Side-chain substitutions in a minibinder against a YCII-related domain

The site on this YCII-related domain-containing protein posed a mixed chemical problem: a binder had to cover nonpolar side chains on a helix and the neighboring strands while accommodating the acidic groups beside them.

Target sequence: MKYVILIHSNPQPWGHPTGDYLAEYQDLTQEQRDAIDSDFEKLLGQMQERGELLGGEALGDPTSSKLYNWSSGEATSNDGPYAESNEHLAGFFTIDVESQDRAEEVAAGFAGPGETVELRPIMG

Starting sequence of the 67-residue binder: SLEGLVELIRILQFFGDPRVARFFVRSLMRRGIDTPEKLERLLRELEEEFSPEFRELVRRVFEEERR

This is the structural model for those sequences.
């Protein structure tokens, strides 16, 4: 079963790790950080072992994007970003998993401060 | 395999960098890449796969894990 995981964020400057994640992570005890790191390490190790990661990309600054609309038989363009929002698509990756429960487990494991993680089934 | 690990990290380098970098470093150490010299050799071979920012994060996490 194939899904896409979409990471929406607003790092400033674009492409840098989110400061909210780092601040909240540093506020935890060492024991809490170790547990979070261990859980994430298991998740990534399972994904690698099971071949669940199909591909993905990190995306550039949304202000450098262009928008194209078809009108009257031709394409026209405007500068991005696509939506006026505090968060923009920062990256995506596709997964192939055995069940929806597993897909939800993977997506939840990537959630962090300053981000919105969207899990969406791939038509196919 | 090291190739599979690198592909996973290449895709994930933009997300959850402290956790991703830590997973990468620990996996490298388990594979015998456990000295700064070995790490720098690998990062040079992978210069086109990882951003400069992510490579610097990996170096920092590596030093932390070696303590």
């Amino acid at each position: 079963m194939k899904y896409v995981i979409l990471i929406h964020s607003n790092p400033q400057p674009w492409g840098h790790p989110t400061g909210d994640y780092l601040a909240e992570y540093q506020d935890l005890t060492q024991e809490q950080r170790d547990a979070i790191d261990s859980d994430f390490e298991k998740l990534l190790g399972q994904m690698q072992e099971r071949g669940e990661l199909l591909g993905g990309e990190a995306l550039g600054d949304p202000t450098s994007s262009k928008l194209y609309n078809w009108s009257s038989g031709e394409a026209t363009s405007n500068d991005g970003p696509y939506a006026e929002s505090n968060e923009h698509l920062a990256g995506f990756f596709t997964i192939d998993v055995e069940s929806q429960d597993r897909a939800e487990e993977v997506a939840a494991g990537f959630a962090g401060p300053g981000e919105t993680v969207e899990l969406r089934p791939i038509m196919g | 395999s090291l190739e599979g690990l690198v592909e996973l990290i290449r895709i994930l380098q933009f997300f959850g960098d402290p956790r991703v970098a830590r997973f990468f470093v620990r996996s490298l150490m388990r594979r015998g890449i456990d000295t700064p010299e070995k790490l720098e050799r690998l990062l040079r071979e992978l210069e086109e796969e990882f951003s400069p920012e992510f490579r610097e994060l990996v170096r920092r996490v590596f030093e932390e894990e070696r303590r």

All structures and outcomes described here were predicted by computation, and none was measured in an experiment.

Initially, the binder's first helix lay against target L44, L53 and the strand running to A58, while its second helix faced target D37, F40 and E41. Each mutant was compared with the parent sequence, meaning the best design up to that point, and substitutions were carried forward only where stated.

1. F to V at position 23 was predicted to be tolerated. In the binder's second helix, F23 had rested against target E41, L44 and G45. Valine met D37, F40 and E41 instead, so one set of contacts may have compensated for the other.

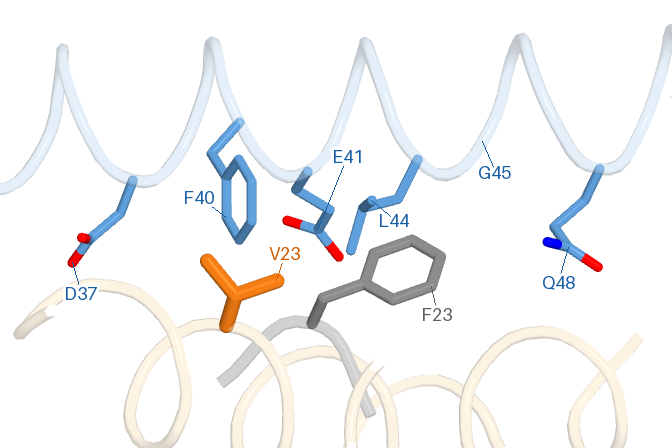
F to V at position 23, with the old side chain gray, the new one orange and target residues, including F40, E41 and L44, blue. Each close-up shows one of several predicted models, with close polar atoms joined by dashes; some don't hold up in repeat predictions, and the text doesn't count them.

2. F to M at position 23 came out behind in the prediction. Methionine offered a flexible nonpolar chain in place of the ring, but the mutant could not be placed reliably on the target, leaving the cause unclear.

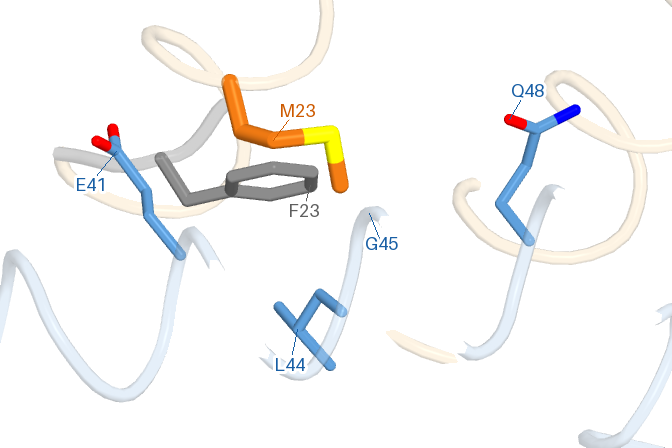
F to M at position 23, with target E41, L44, G45 and Q48.

3. V to W at position 20 was predicted to diminish binding. This second-helix valine had contacted target F40. The much larger indole may have crowded the interface, though there was no dependable model of the complex to confirm it.

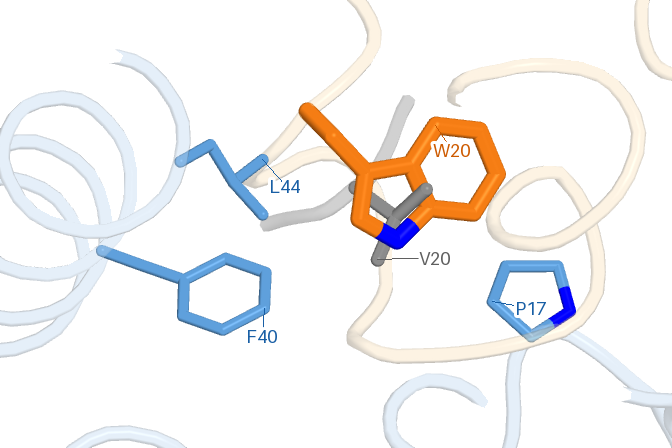
V to W at position 20, with target P17, F40 and L44.

4. R to A at position 30 left the prediction essentially unchanged. The second helix lost a salt bridge to target E41, which was perhaps dispensable because binder R26 also paired with that carboxylate.

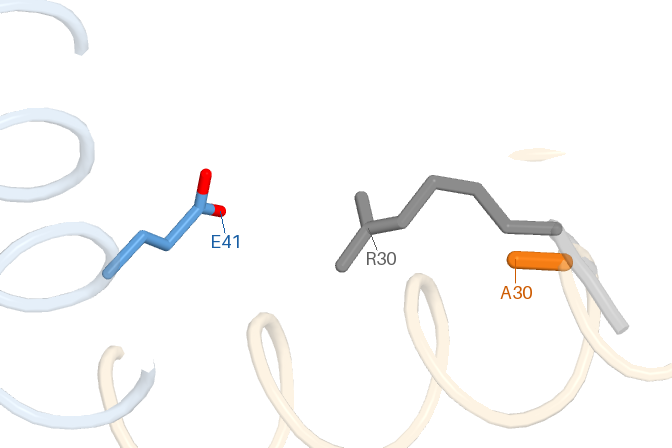
R to A at position 30, with target E41.

5. L to M at position 8, L to R at position 12 and R to L at position 26 were together predicted to be damaging. Both first-helix leucines had contacted target L44, and binder R26 had paired with target E41. No reliable binding arrangement emerged. Burying a charge at position 12 was a plausible cost, but that substitution was not tested alone.

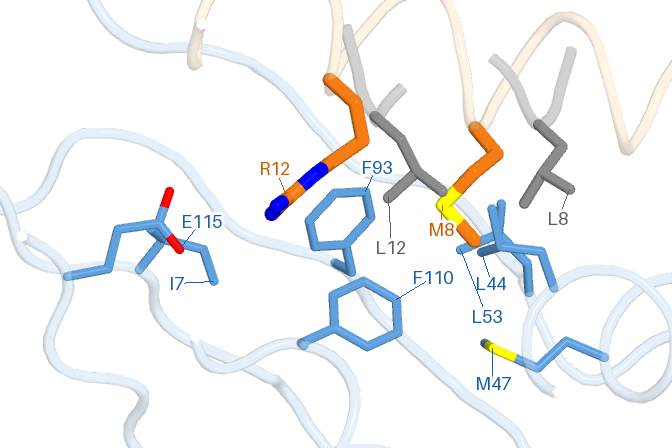
L to M at position 8 and L to R at position 12, with target residues including L44, L53 and F110.

6. L to F at position 8 was predicted to boost binding. Phenylalanine kept leucine's contacts with target L44 and L53 and added M47 and Q48, suggesting that the broad ring filled this patch better. Elsewhere, binder Q13 gained a backbone hydrogen bond to target H16. This mutant became the parent sequence.

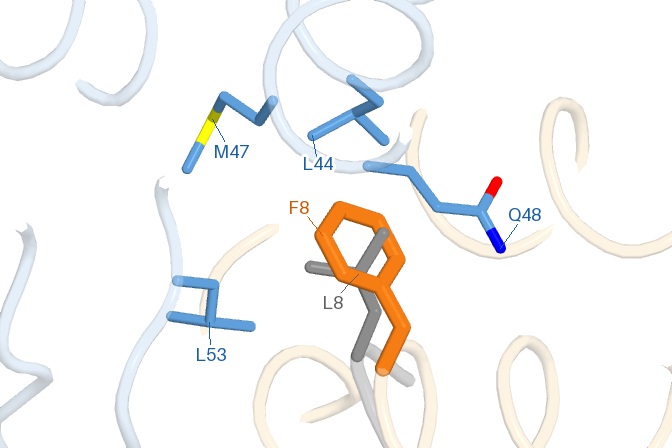
L to F at position 8, with target L44, M47, Q48 and L53.

7. With F to Y at position 23, the mutant fell behind in the prediction. Tyrosine retained the ring's contacts and added a hydrogen bond to target Q48, while binder F14 lost contact with target H16. The new bond may not have repaid the cost of stripping water from the hydroxyl.

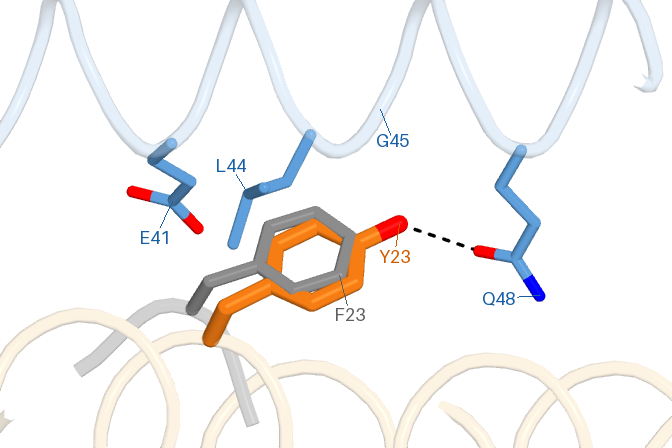
F to Y at position 23, with target E41, L44, G45 and Q48.

8. F to G at position 8 was predicted to diminish binding sharply. Glycine gave up target L44, M47 and Q48 and only grazed L53. Removing the ring probably left a void, and glycine may also have loosened the first helix.

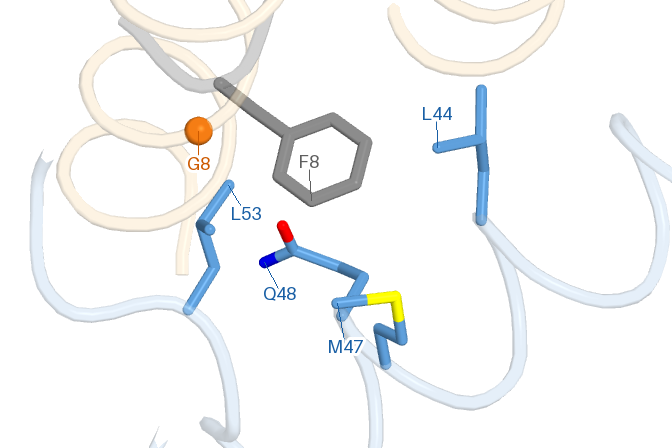
F to G at position 8, with target L44, M47, Q48 and L53.

9. F to I at position 8 came out behind in the prediction. Of the ring's target partners, isoleucine kept only L53. Nonpolar character alone seemed insufficient without the reach and shape to meet the target helix.

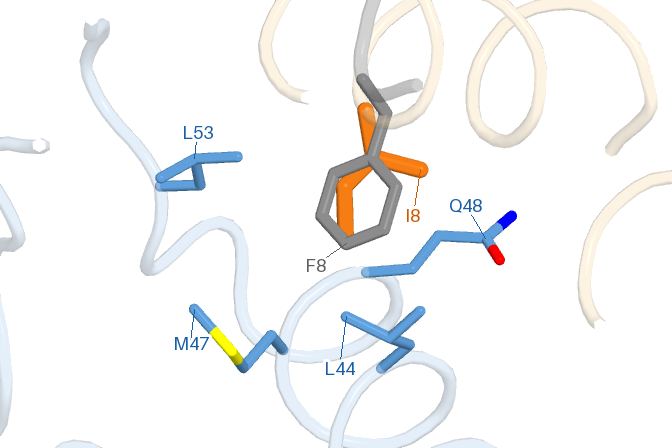
F to I at position 8, with target L44, M47, Q48 and L53.

10. G to L at position 16 was predicted to be strongly advantageous. In the loop between the first two helices, glycine had brushed target F40, whereas leucine lightly met H16 and P17. The binder shifted, gaining a salt bridge from its R19 to target D37 and a contact from its V20 to target L44, but losing the hydrogen bond to target H16. The benefit probably owed more to this repositioning than to leucine's own contacts. The mutant became the parent sequence.

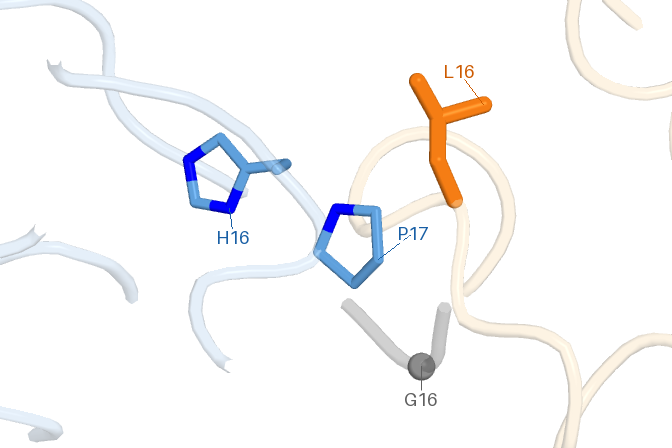
G to L at position 16, with the old binder laid onto the new pose beside target H16 and P17.

11. R to L at position 19, R to N at position 22 and F to T at position 23 came out far behind in the prediction. The second helix lost its salt bridges to target D37 and E41, and threonine only skimmed target L44, where the ring had rested. Lost charge pairing and lost bulk could both have contributed.

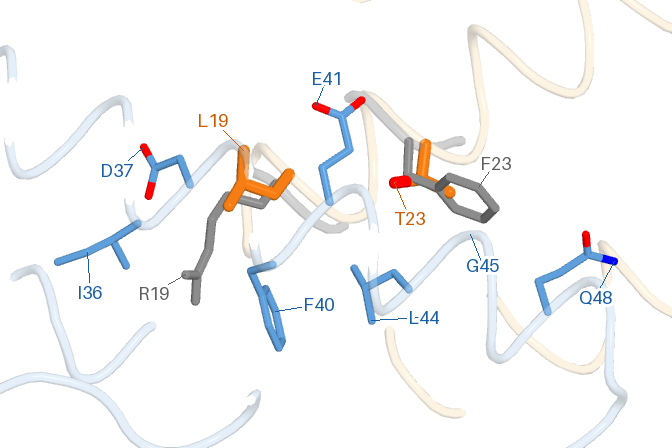
R to L at position 19 and F to T at position 23, with target residues including D37, F40 and L44.

12. F to A at position 15, L to V at position 16 and P to W at position 18 were predicted to be severely damaging. Binder F15 had covered target E57, A58, G91 and F93, whereas alanine, like the new valine, only brushed target P17. Tryptophan traded target P17 for Y25 and R33. Uncovering the strands was a likely cost, although the three effects could not be separated.

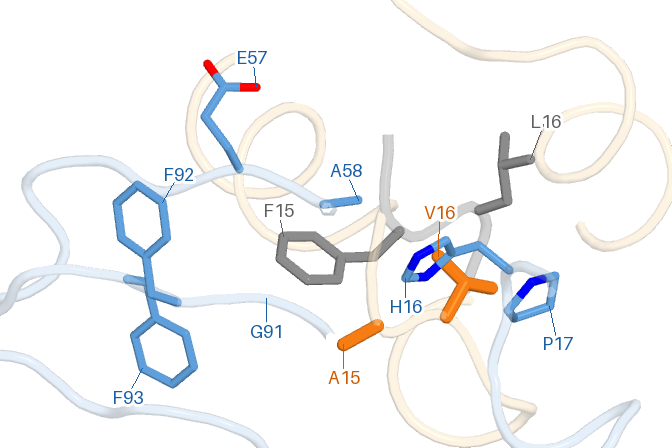
F to A at position 15 and L to V at position 16, with target residues including P17, A58 and F93.

13. F to P at position 14 made no appreciable difference to the prediction. Both residues made only glancing contact with target H16 and A58, so this first-helix ring apparently contributed little in the shifted arrangement.

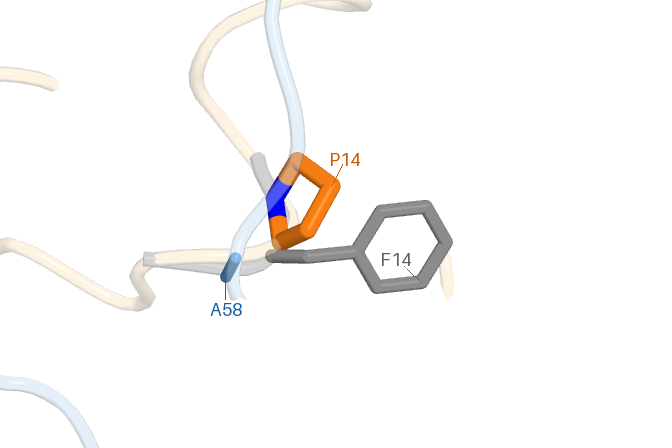
F to P at position 14, with target A58.

14. For F to M at position 8, predicted binding diminished greatly. Methionine reached target L44 and Q48 but not M47 or L53, and binder V20 lost target L44. A flexible chain seemed a poor replacement for a flat ring spanning the patch.

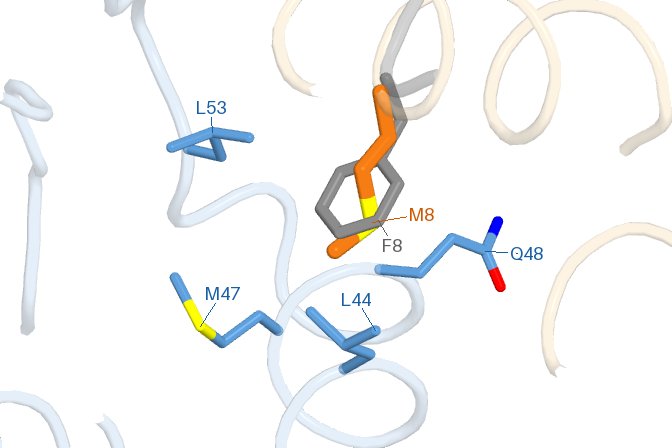
F to M at position 8, with target L44, M47, Q48 and L53.

15. F to I at position 23 was predicted to be damaging. Isoleucine kept target L44 but exchanged G45 and Q48 for E41, and binder V20 again lost target L44. The similarly branched valine had been tolerated before the binder shifted, so this position's needs may have depended on the arrangement.

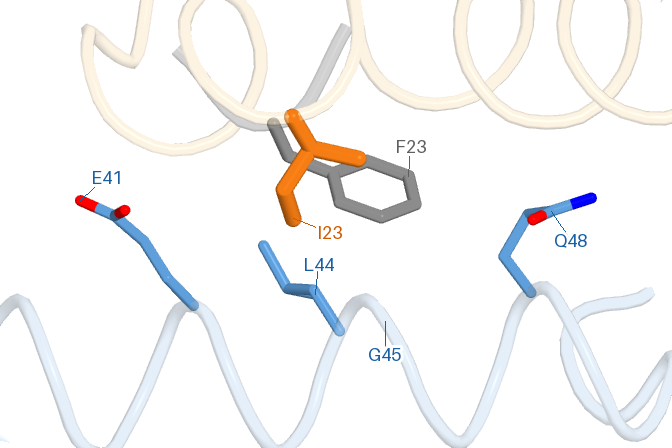
F to I at position 23, with target E41, L44, G45 and Q48.

16. F to P at position 14, R to E at position 30 and R to Q at position 67 together came out ahead in the prediction. Contacts did not explain the gain: position 14 stayed marginal, and the other two had no stable target partner before or after. The proline alone had been neutral, suggesting a role for the other substitutions or for the combination. All three entered the parent sequence.

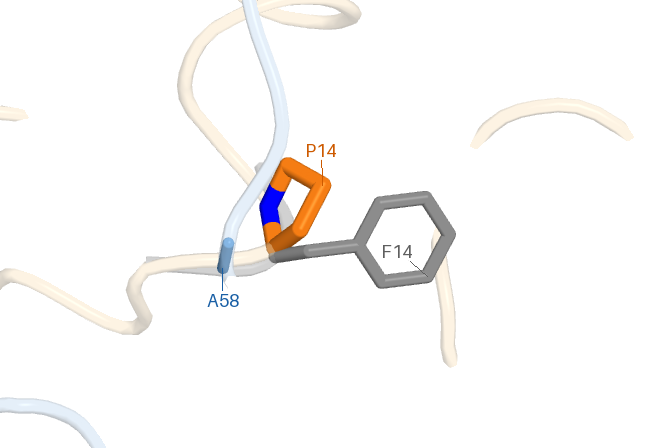
F to P at position 14, with target A58.

17. L to P at position 16 put the mutant far behind in the prediction. Proline sat more firmly against target P17 than leucine had, but binder P18 lost that partner and binder F15 lost target G91. Proline's constrained backbone may have distorted the loop at its neighbors' expense.

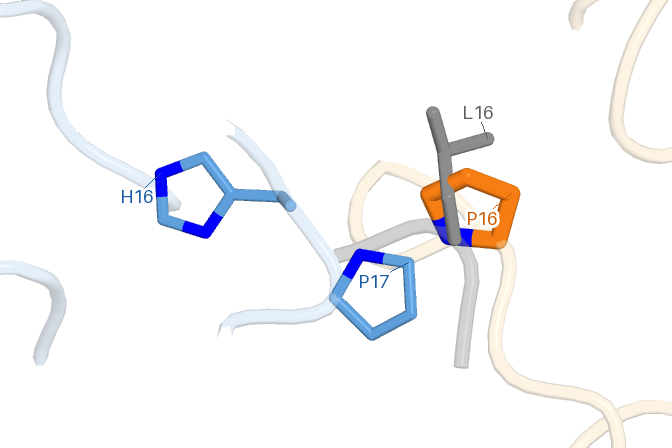
L to P at position 16, with target H16 and P17.

18. F to N at position 8 was predicted to diminish binding. Asparagine retained target Q48 and L53 but lost L44 and M47. Like the other replacements for this ring, it covered only part of the patch, which probably accounted for the setback.

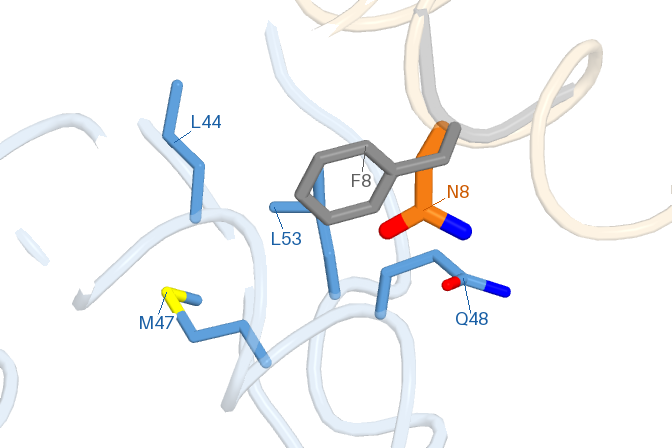
F to N at position 8, with target L44, M47, Q48 and L53.

The best design was mutant 16, which came out far ahead of the starting binder in the prediction. It carried F8, P14, L16, E30 and Q67 in place of the original residues.

Final sequence: SLEGLVEFIRILQPFLDPRVARFFVRSLMERGIDTPEKLERLLRELEEEFSPEFRELVRRVFEEERQ

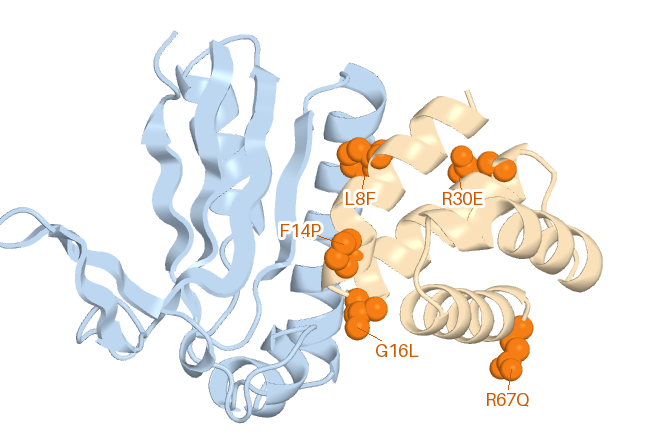
The whole final complex, with the target pale blue, the binder pale orange and side chains that differ from the start as orange spheres.

Against this target, the predictions favored a nonpolar center bordered by positive charges. Binder position 8 did best with phenylalanine, which spanned target L44, M47, Q48 and L53. Binder I11, L12 and F15 covered target L53 and the strands, while binder F23 lay against target L44, G45 and Q48, where no replacement improved on it. Leucine was strongly preferred at binder position 16, apparently for the way it seated the helices. At the border, binder R19 paired with target D37, and binder R22 and R26 with target E41, although these arginines, like L12 and F15, were changed only in combinations and I11 was never varied. Binder positions 14 and 30 accepted change. The predictions argued against smaller or nonaromatic residues at position 8, glycine or proline at 16, tryptophan at 20, and methionine, tyrosine or isoleucine at 23.